A binder at this site has to reconcile two kinds of chemistry. Aromatic rings and prolines offer surface to cover, but they lie among charged side chains and backbone groups that need new partners when water is displaced. The target is a cupin domain-containing protein from an uncultured Caudovirales phage.

Target sequence: MKKYKLSESGDRGWFIGAFDRAVWKTDQFEVAYMFNPKGDISPKHLHKVAKELSLIVSGHVIANGEHFTAGEIFEVMPGEELYCEYLEDTVTVCVKTPSILNDKYYI

Starting nanobody: QVQLQESGGGLVEAGGSLRLSCLGSGLDLSNYRVGWFRQAPGKEREFVASIHGDDDTTNYADSVKGRFTISRDNAKNTVYLQMSSLKPEDTAVYYCAGDYYSSLLVWGQGTQVTVSS

Numbering runs sequentially along each chain, with no antibody scheme. All structures and outcomes here are computed, and none has been confirmed by experiment. Mutations are always in the binder, and the residues they contact belong to the target. Each variant is made from the baseline, the best design so far.

The first variant combines Tyr32→Phe, Gly53→Tyr and Leu104→Phe. Tyr32 hydrogen-bonds to target Asp11 and rests on Arg12, Gly53 grazes Asn102, and Leu104 lies against Asn36 and Pro37, its backbone bonding to Arg12. With these mutations, the predicted complex is about as stable as before, so the baseline stays. Phe32 loses contact, while Tyr53 meets Asn102 and Phe104 meets Arg12. New packing may offset lost hydrogen bonds.

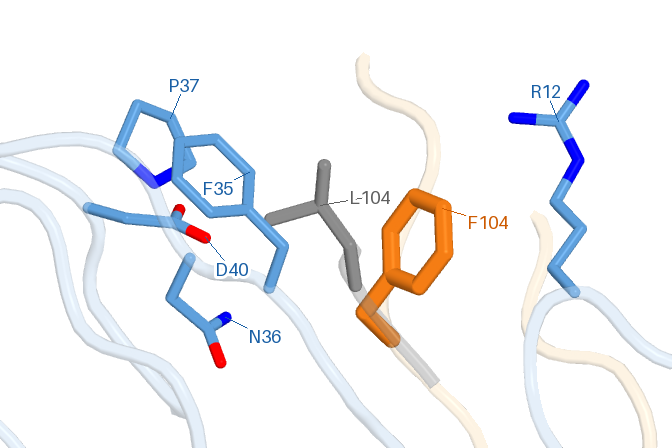
Leu104→Phe near target Arg12, Asn36 and Pro37, with the old side chain gray, the new one orange and target residues blue. Throughout, dashed lines are the polar contacts of just the one model drawn; the description keeps to bonds found in a majority of the models.

Asp99→Asn and Tyr100→Lys alter CDR3, where Asp99 forms a salt bridge with target Lys104 and a hydrogen bond with Tyr106, and Tyr100 touches Asp11. All told, predicted binding is far weaker. No reliable pose emerges, but removing an acid and adding a base plausibly suits the nearby Arg12 and Lys104 poorly.

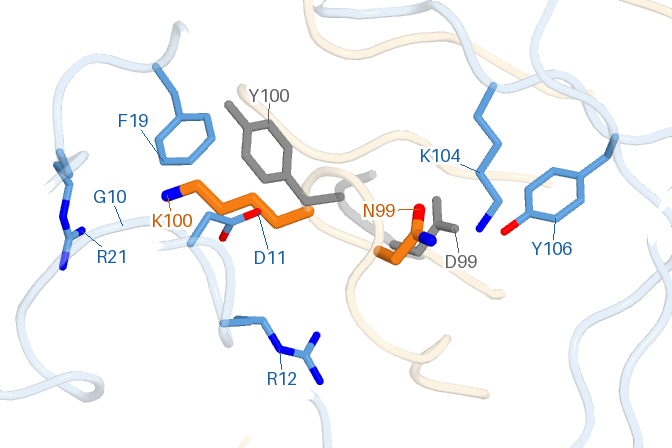
Tyr100→Lys and Asp99→Asn, laid onto the baseline pose near target Asp11, Arg12 and Lys104.

Next come Arg33→Glu, His52→Tyr and Asp54→Tyr. Arg33 and His52 both hydrogen-bond to target Lys104's backbone, and Asp54 bonds to Asn102. The model leaves the interface about as strong, and the baseline stands. Glu33 touches Tyr106, Tyr52 keeps the backbone bond, and Tyr54 reaches Leu101. Added framework packing on Ile41 may balance the losses.

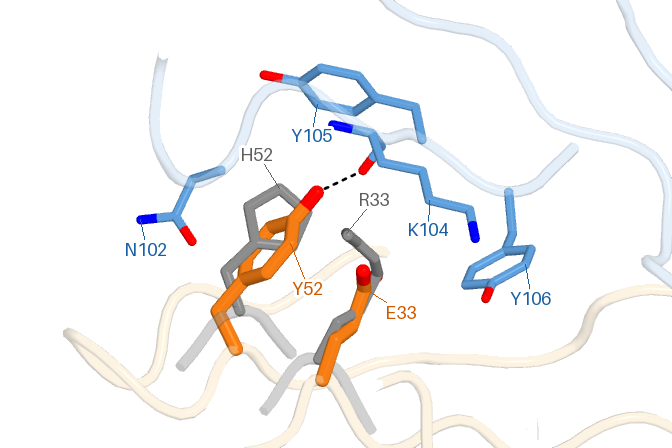
His52→Tyr and Arg33→Glu beside target Asn102, Lys104 and Tyr106.

His52→Arg, Asp99→Asn and Val106→Met change both partners of target Lys104 at positions 52 and 99, plus a valine skimming Arg12. This variant is expected to finish far behind the baseline. It finds no dependable pose. Asn99 recurs from the second variant, making the lost charge a suspect.

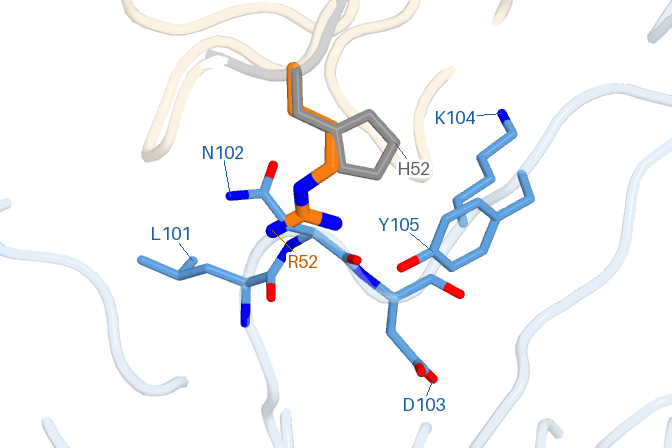
His52→Arg, laid onto the baseline pose near target Asn102 and Lys104.

Asp54→Leu and Asp55→Gln replace CDR2 acids that respectively bond to and brush target Asn102, while Leu104→Gln replaces the leucine on Asn36 and Pro37. Under these mutations, predicted binding is much worse. With no trustworthy pose, contacts cannot explain why.

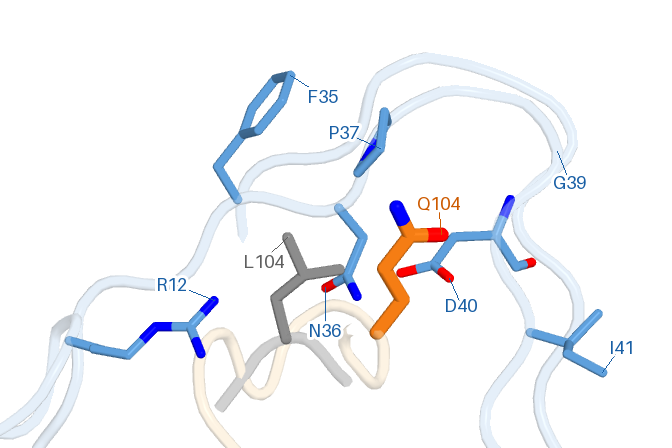
Leu104→Gln, laid onto the baseline pose near target Asn36, Pro37 and Asp40.

His52→Arg returns with Ser102→Glu and Leu104→Arg. His52 touches target Asn102, Lys104 and Tyr105, Ser102 rests on Trp14, and Leu104 covers Pro37. With all three, the predicted complex is more stable, and this becomes the baseline. Arg52 retains only Asn102. Glu102 forms a salt bridge with Lys96 and hydrogen bonds with His47 and Trp14, despite the like charge of nearby Glu30. Arg104 keeps the leucine's packing and bonds to Phe35's backbone. Longer side chains probably help by both packing and reaching polar partners.

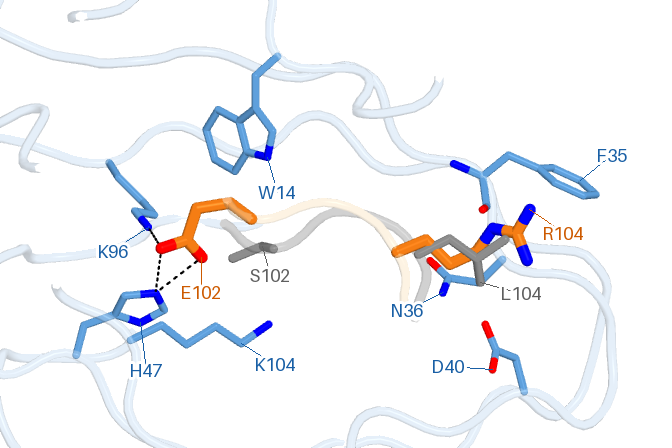
Ser102→Glu and Leu104→Arg among target Trp14, Phe35, His47 and Lys96.

Glu102→Tyr and Arg104→Val replace those partners of target Lys96 and Phe35. Overall, the variant is predicted to bind more weakly. Tyr102 lies against Trp14, Phe19 and Glu30, and Val104 keeps only a backbone bond to Arg12. Ring packing apparently cannot repay the lost contacts.

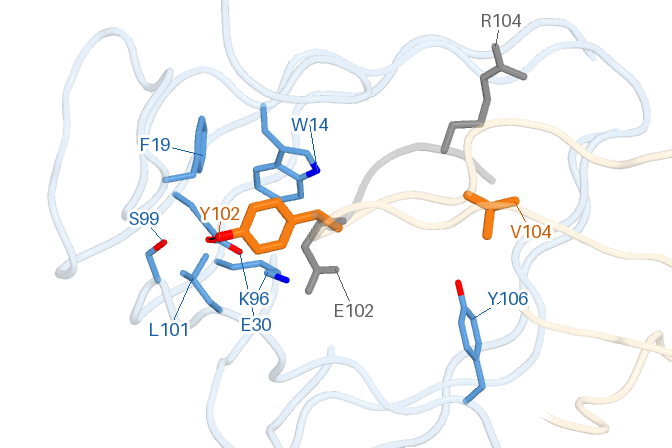
Glu102→Tyr and Arg104→Val, with target Trp14, Phe19, Glu30 and Lys96.

Ser103→Phe and Leu105→Gln change a serine against target Arg12 and a leucine on Pro43 and Tyr106. The model says the interface weakens sharply. It settles on no convincing pose; a bulky ring may crowd the loop, or an amide may suit the nonpolar patch badly.

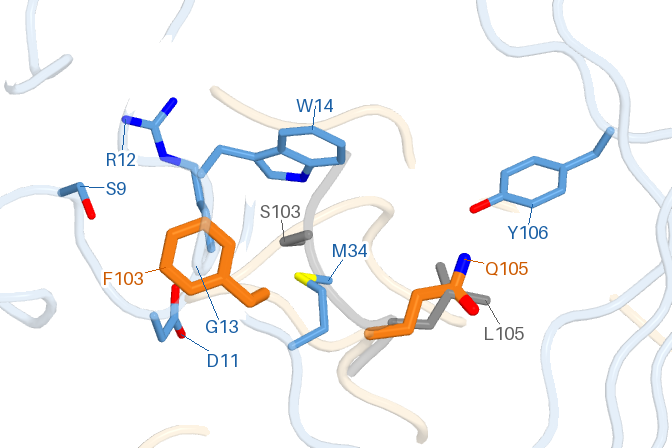
Ser103→Phe and Leu105→Gln, laid onto the baseline pose near target Arg12, Trp14 and Tyr106.

Gly53→His and Tyr100→Ile replace a glycine with no lasting contact and a tyrosine now resting on target Arg12. The pair is predicted to come out ahead, and both carry forward. His53 makes no steady contact and Ile100 still touches Arg12, so the contacts leave the gain unexplained.

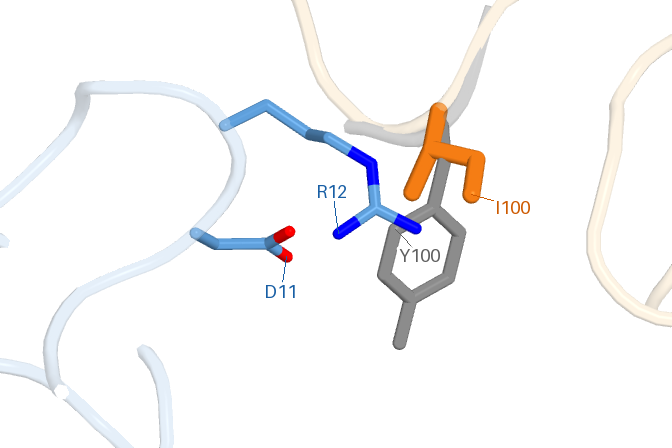
Tyr100→Ile beside target Asp11 and Arg12.

Arg33→Leu, Ile100→Tyr and Arg104→Leu remove side chains that bond to target Lys104's backbone, touch Arg12 and bond to Phe35's backbone, respectively. Under these changes, modelled binding is worse. Both leucines keep the packing without the hydrogen bonds, Tyr100 adds Asp11, and binder Trp107 loses its bond to Asp40. Those losses may outweigh new CDR2 bonds.

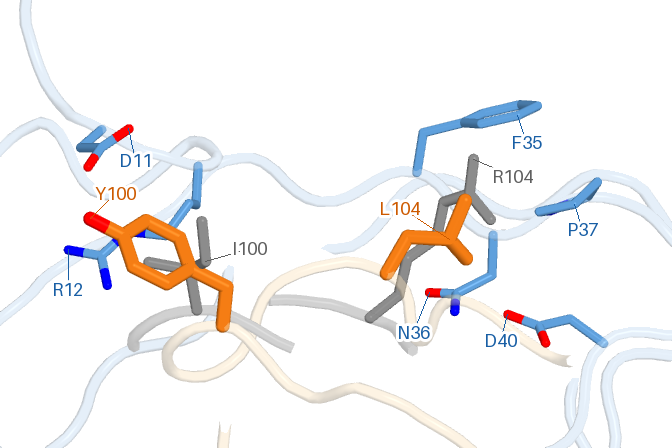
Arg104→Leu and Ile100→Tyr near target Asp11, Arg12, Phe35 and Pro37.

Arg33→Asn shortens the side chain touching target Lys104 and Tyr106, and Asp56→Gly removes one without steady contact. The resulting complex is predicted to be less stable. Asn33 bonds to Asn102 and binder Arg52 gains hydrogen bonds, but Trp107 again lets go of Asp40. That loss, or a more flexible CDR2, could be responsible.

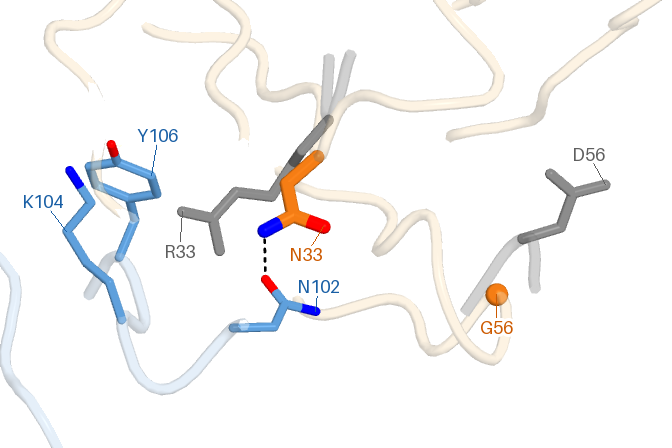
Arg33→Asn and Asp56→Gly, with target Asn102, Lys104 and Tyr106.

Tyr101→His and Ser103→Asn come next. Tyr101 nestles against target Trp14, Phe19 and Leu101 and bonds to Glu30 and Ser99, while Ser103 touches Arg12. On balance, predicted binding is weaker. His101 turns to Arg12 and Met34, and Asn103 to Met34 and Asn36. The smaller ring leaves the hydrophobic cluster, probably at a cost.

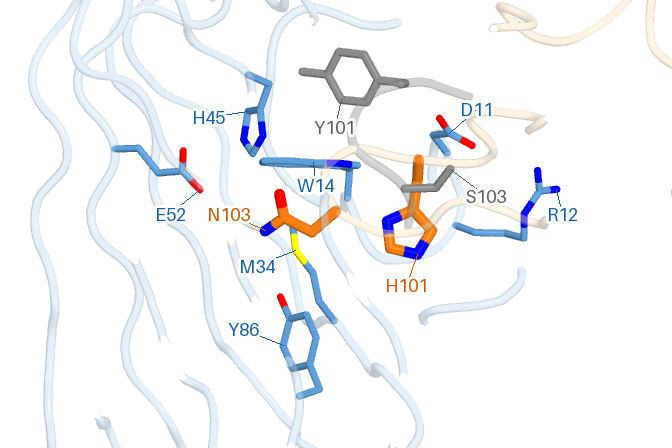
Tyr101→His and Ser103→Asn near target Arg12, Trp14 and Met34, with the old binder laid onto the new pose.

Arg52→Phe, Ile100→Tyr and Glu102→Ser replace residues touching target Asn102, Arg12 and the Lys96–His47 pair, respectively. The model predicts a much weaker interface. Phe52 stays on Asn102, Tyr100 moves to Asp11, and Ser102 manages only a hydrogen bond to Lys96. Losing the salt bridge and its surrounding contacts is a likely contributor.

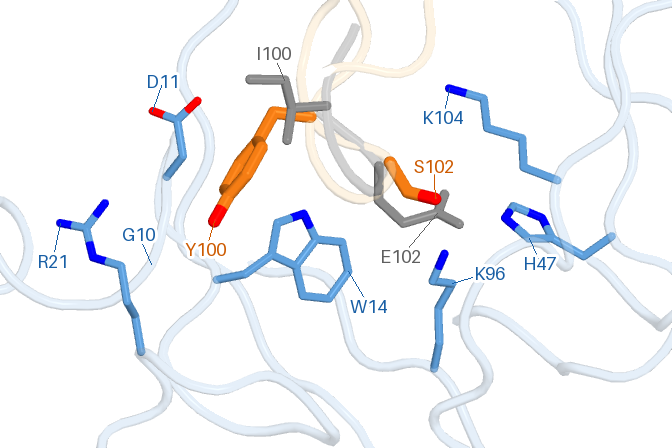
Glu102→Ser and Ile100→Tyr, with target Asp11, Trp14, His47 and Lys96.

Ser30→Asp, Tyr32→Gln and Arg33→Asn rework CDR1. Ser30 has no stable contact, Tyr32 grazes target Arg12, and Arg33 touches Lys104 and Tyr106. The variant is expected to finish ahead and becomes the baseline. None of the new residues holds the target, but the pose shifts: binder Asp99 and Glu102 now pair with Arg12, and Ile100's backbone bonds to Lys104 and Tyr106. The benefit seems indirect, with CDR3 finding a new fit. Asn33 also appeared in a weaker variant, so it cannot simply take the credit.

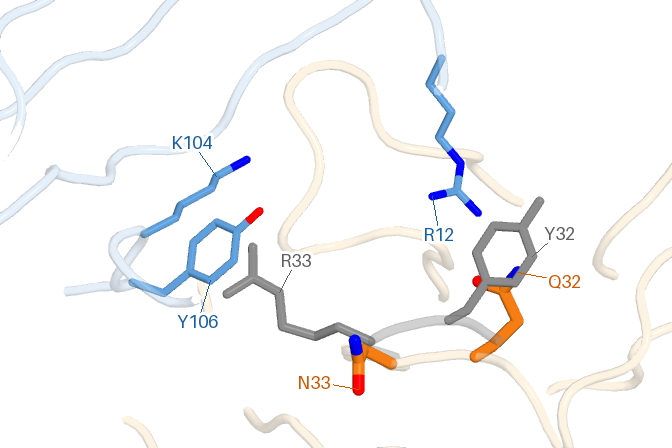
Arg33→Asn and Tyr32→Gln, with target Arg12, Lys104 and Tyr106.

Glu102→Asp shortens an acid paired with target Arg12, and Leu105→Met alters the contact with Pro43. Under these mutations, predicted binding is far worse. The pose moves, Asp102 pairs with Lys96, and Met105 touches Pro43 and Tyr106. The Arg12 salt bridges disappear, suggesting that this arrangement depends on side-chain length or shape as well as charge.

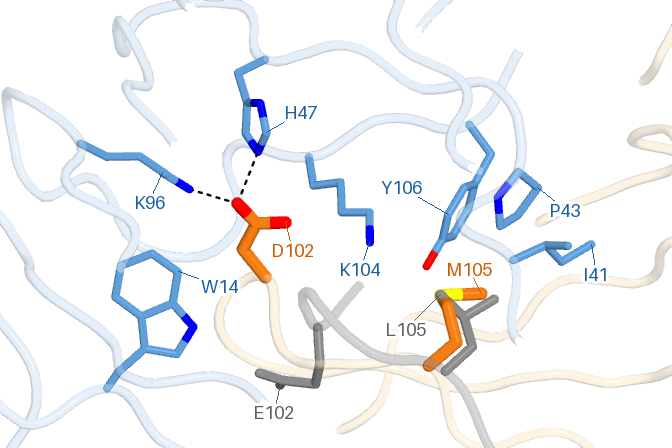
Glu102→Asp and Leu105→Met near target Pro43, His47, Lys96 and Tyr106.

Asp99→Leu, Ile100→Val and Ser103→Arg replace an acid paired with target Arg12, a residue lying along Tyr106, and a serine bonded to Trp14. With these, the predicted complex is far less stable. The binder shifts, leaving Leu99 on Tyr106, Val100 on Arg12 and Arg103 paired with Glu30. That salt bridge apparently cannot replace the lost one and the backbone bonds to Lys104.

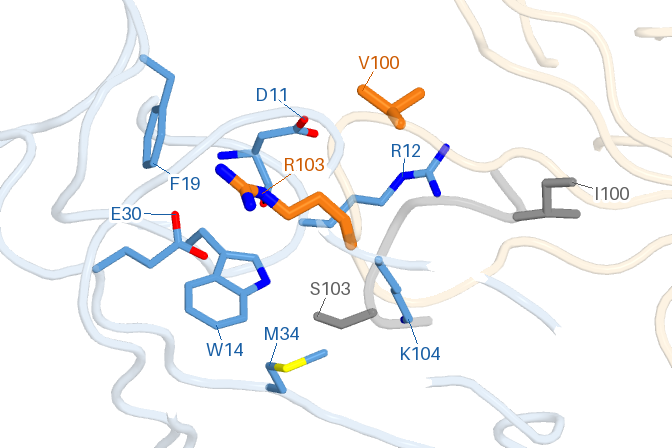
Ser103→Arg and Ile100→Val near target Arg12, Trp14, Phe19 and Glu30.

The best design is the CDR1 variant, which is predicted to bind far better than the start, with a confidently modelled interface. It carries Ser30→Asp, Tyr32→Gln, Arg33→Asn, His52→Arg, Gly53→His, Tyr100→Ile, Ser102→Glu and Leu104→Arg.

Final sequence: QVQLQESGGGLVEAGGSLRLSCLGSGLDLDNQNVGWFRQAPGKEREFVASIRHDDDTTNYADSVKGRFTISRDNAKNTVYLQMSSLKPEDTAVYYCAGDIYESRLVWGQGTQVTVSS

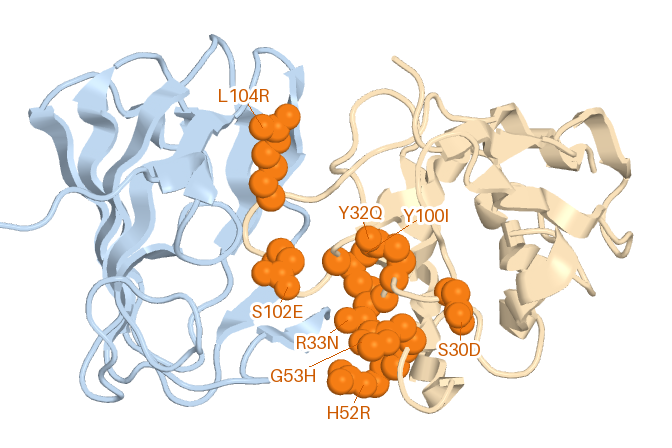
The final complex, with the target pale blue, the binder pale orange and side chains that differ from the start as orange spheres.

The predictions favor an interface carried by CDR3 and the framework. They favor acids at binder positions 99 and 102, specifically Asp and Glu, facing target Arg12. Ile100 and Tyr101 cover target Tyr106, while the loop's backbone bonds to Lys104 and Tyr106. A small Ser103 bonds to Trp14, and Arg104 spans Pro37 to reach Phe35's backbone and Asp40. Binder Phe37, Leu105 and Trp107 supply nonpolar surface for Pro43, with Phe47 on Tyr106 and Arg45 on Ile41 and Tyr83. CDR1 and CDR2 need no steady contact in this pose.

The predictions disfavor neutralizing position 99, shortening or neutralizing 102, shrinking the ring at 101, enlarging 103, and replacing Arg104 or Leu105. Because every variant changes several residues, these preferences remain inferences about each position.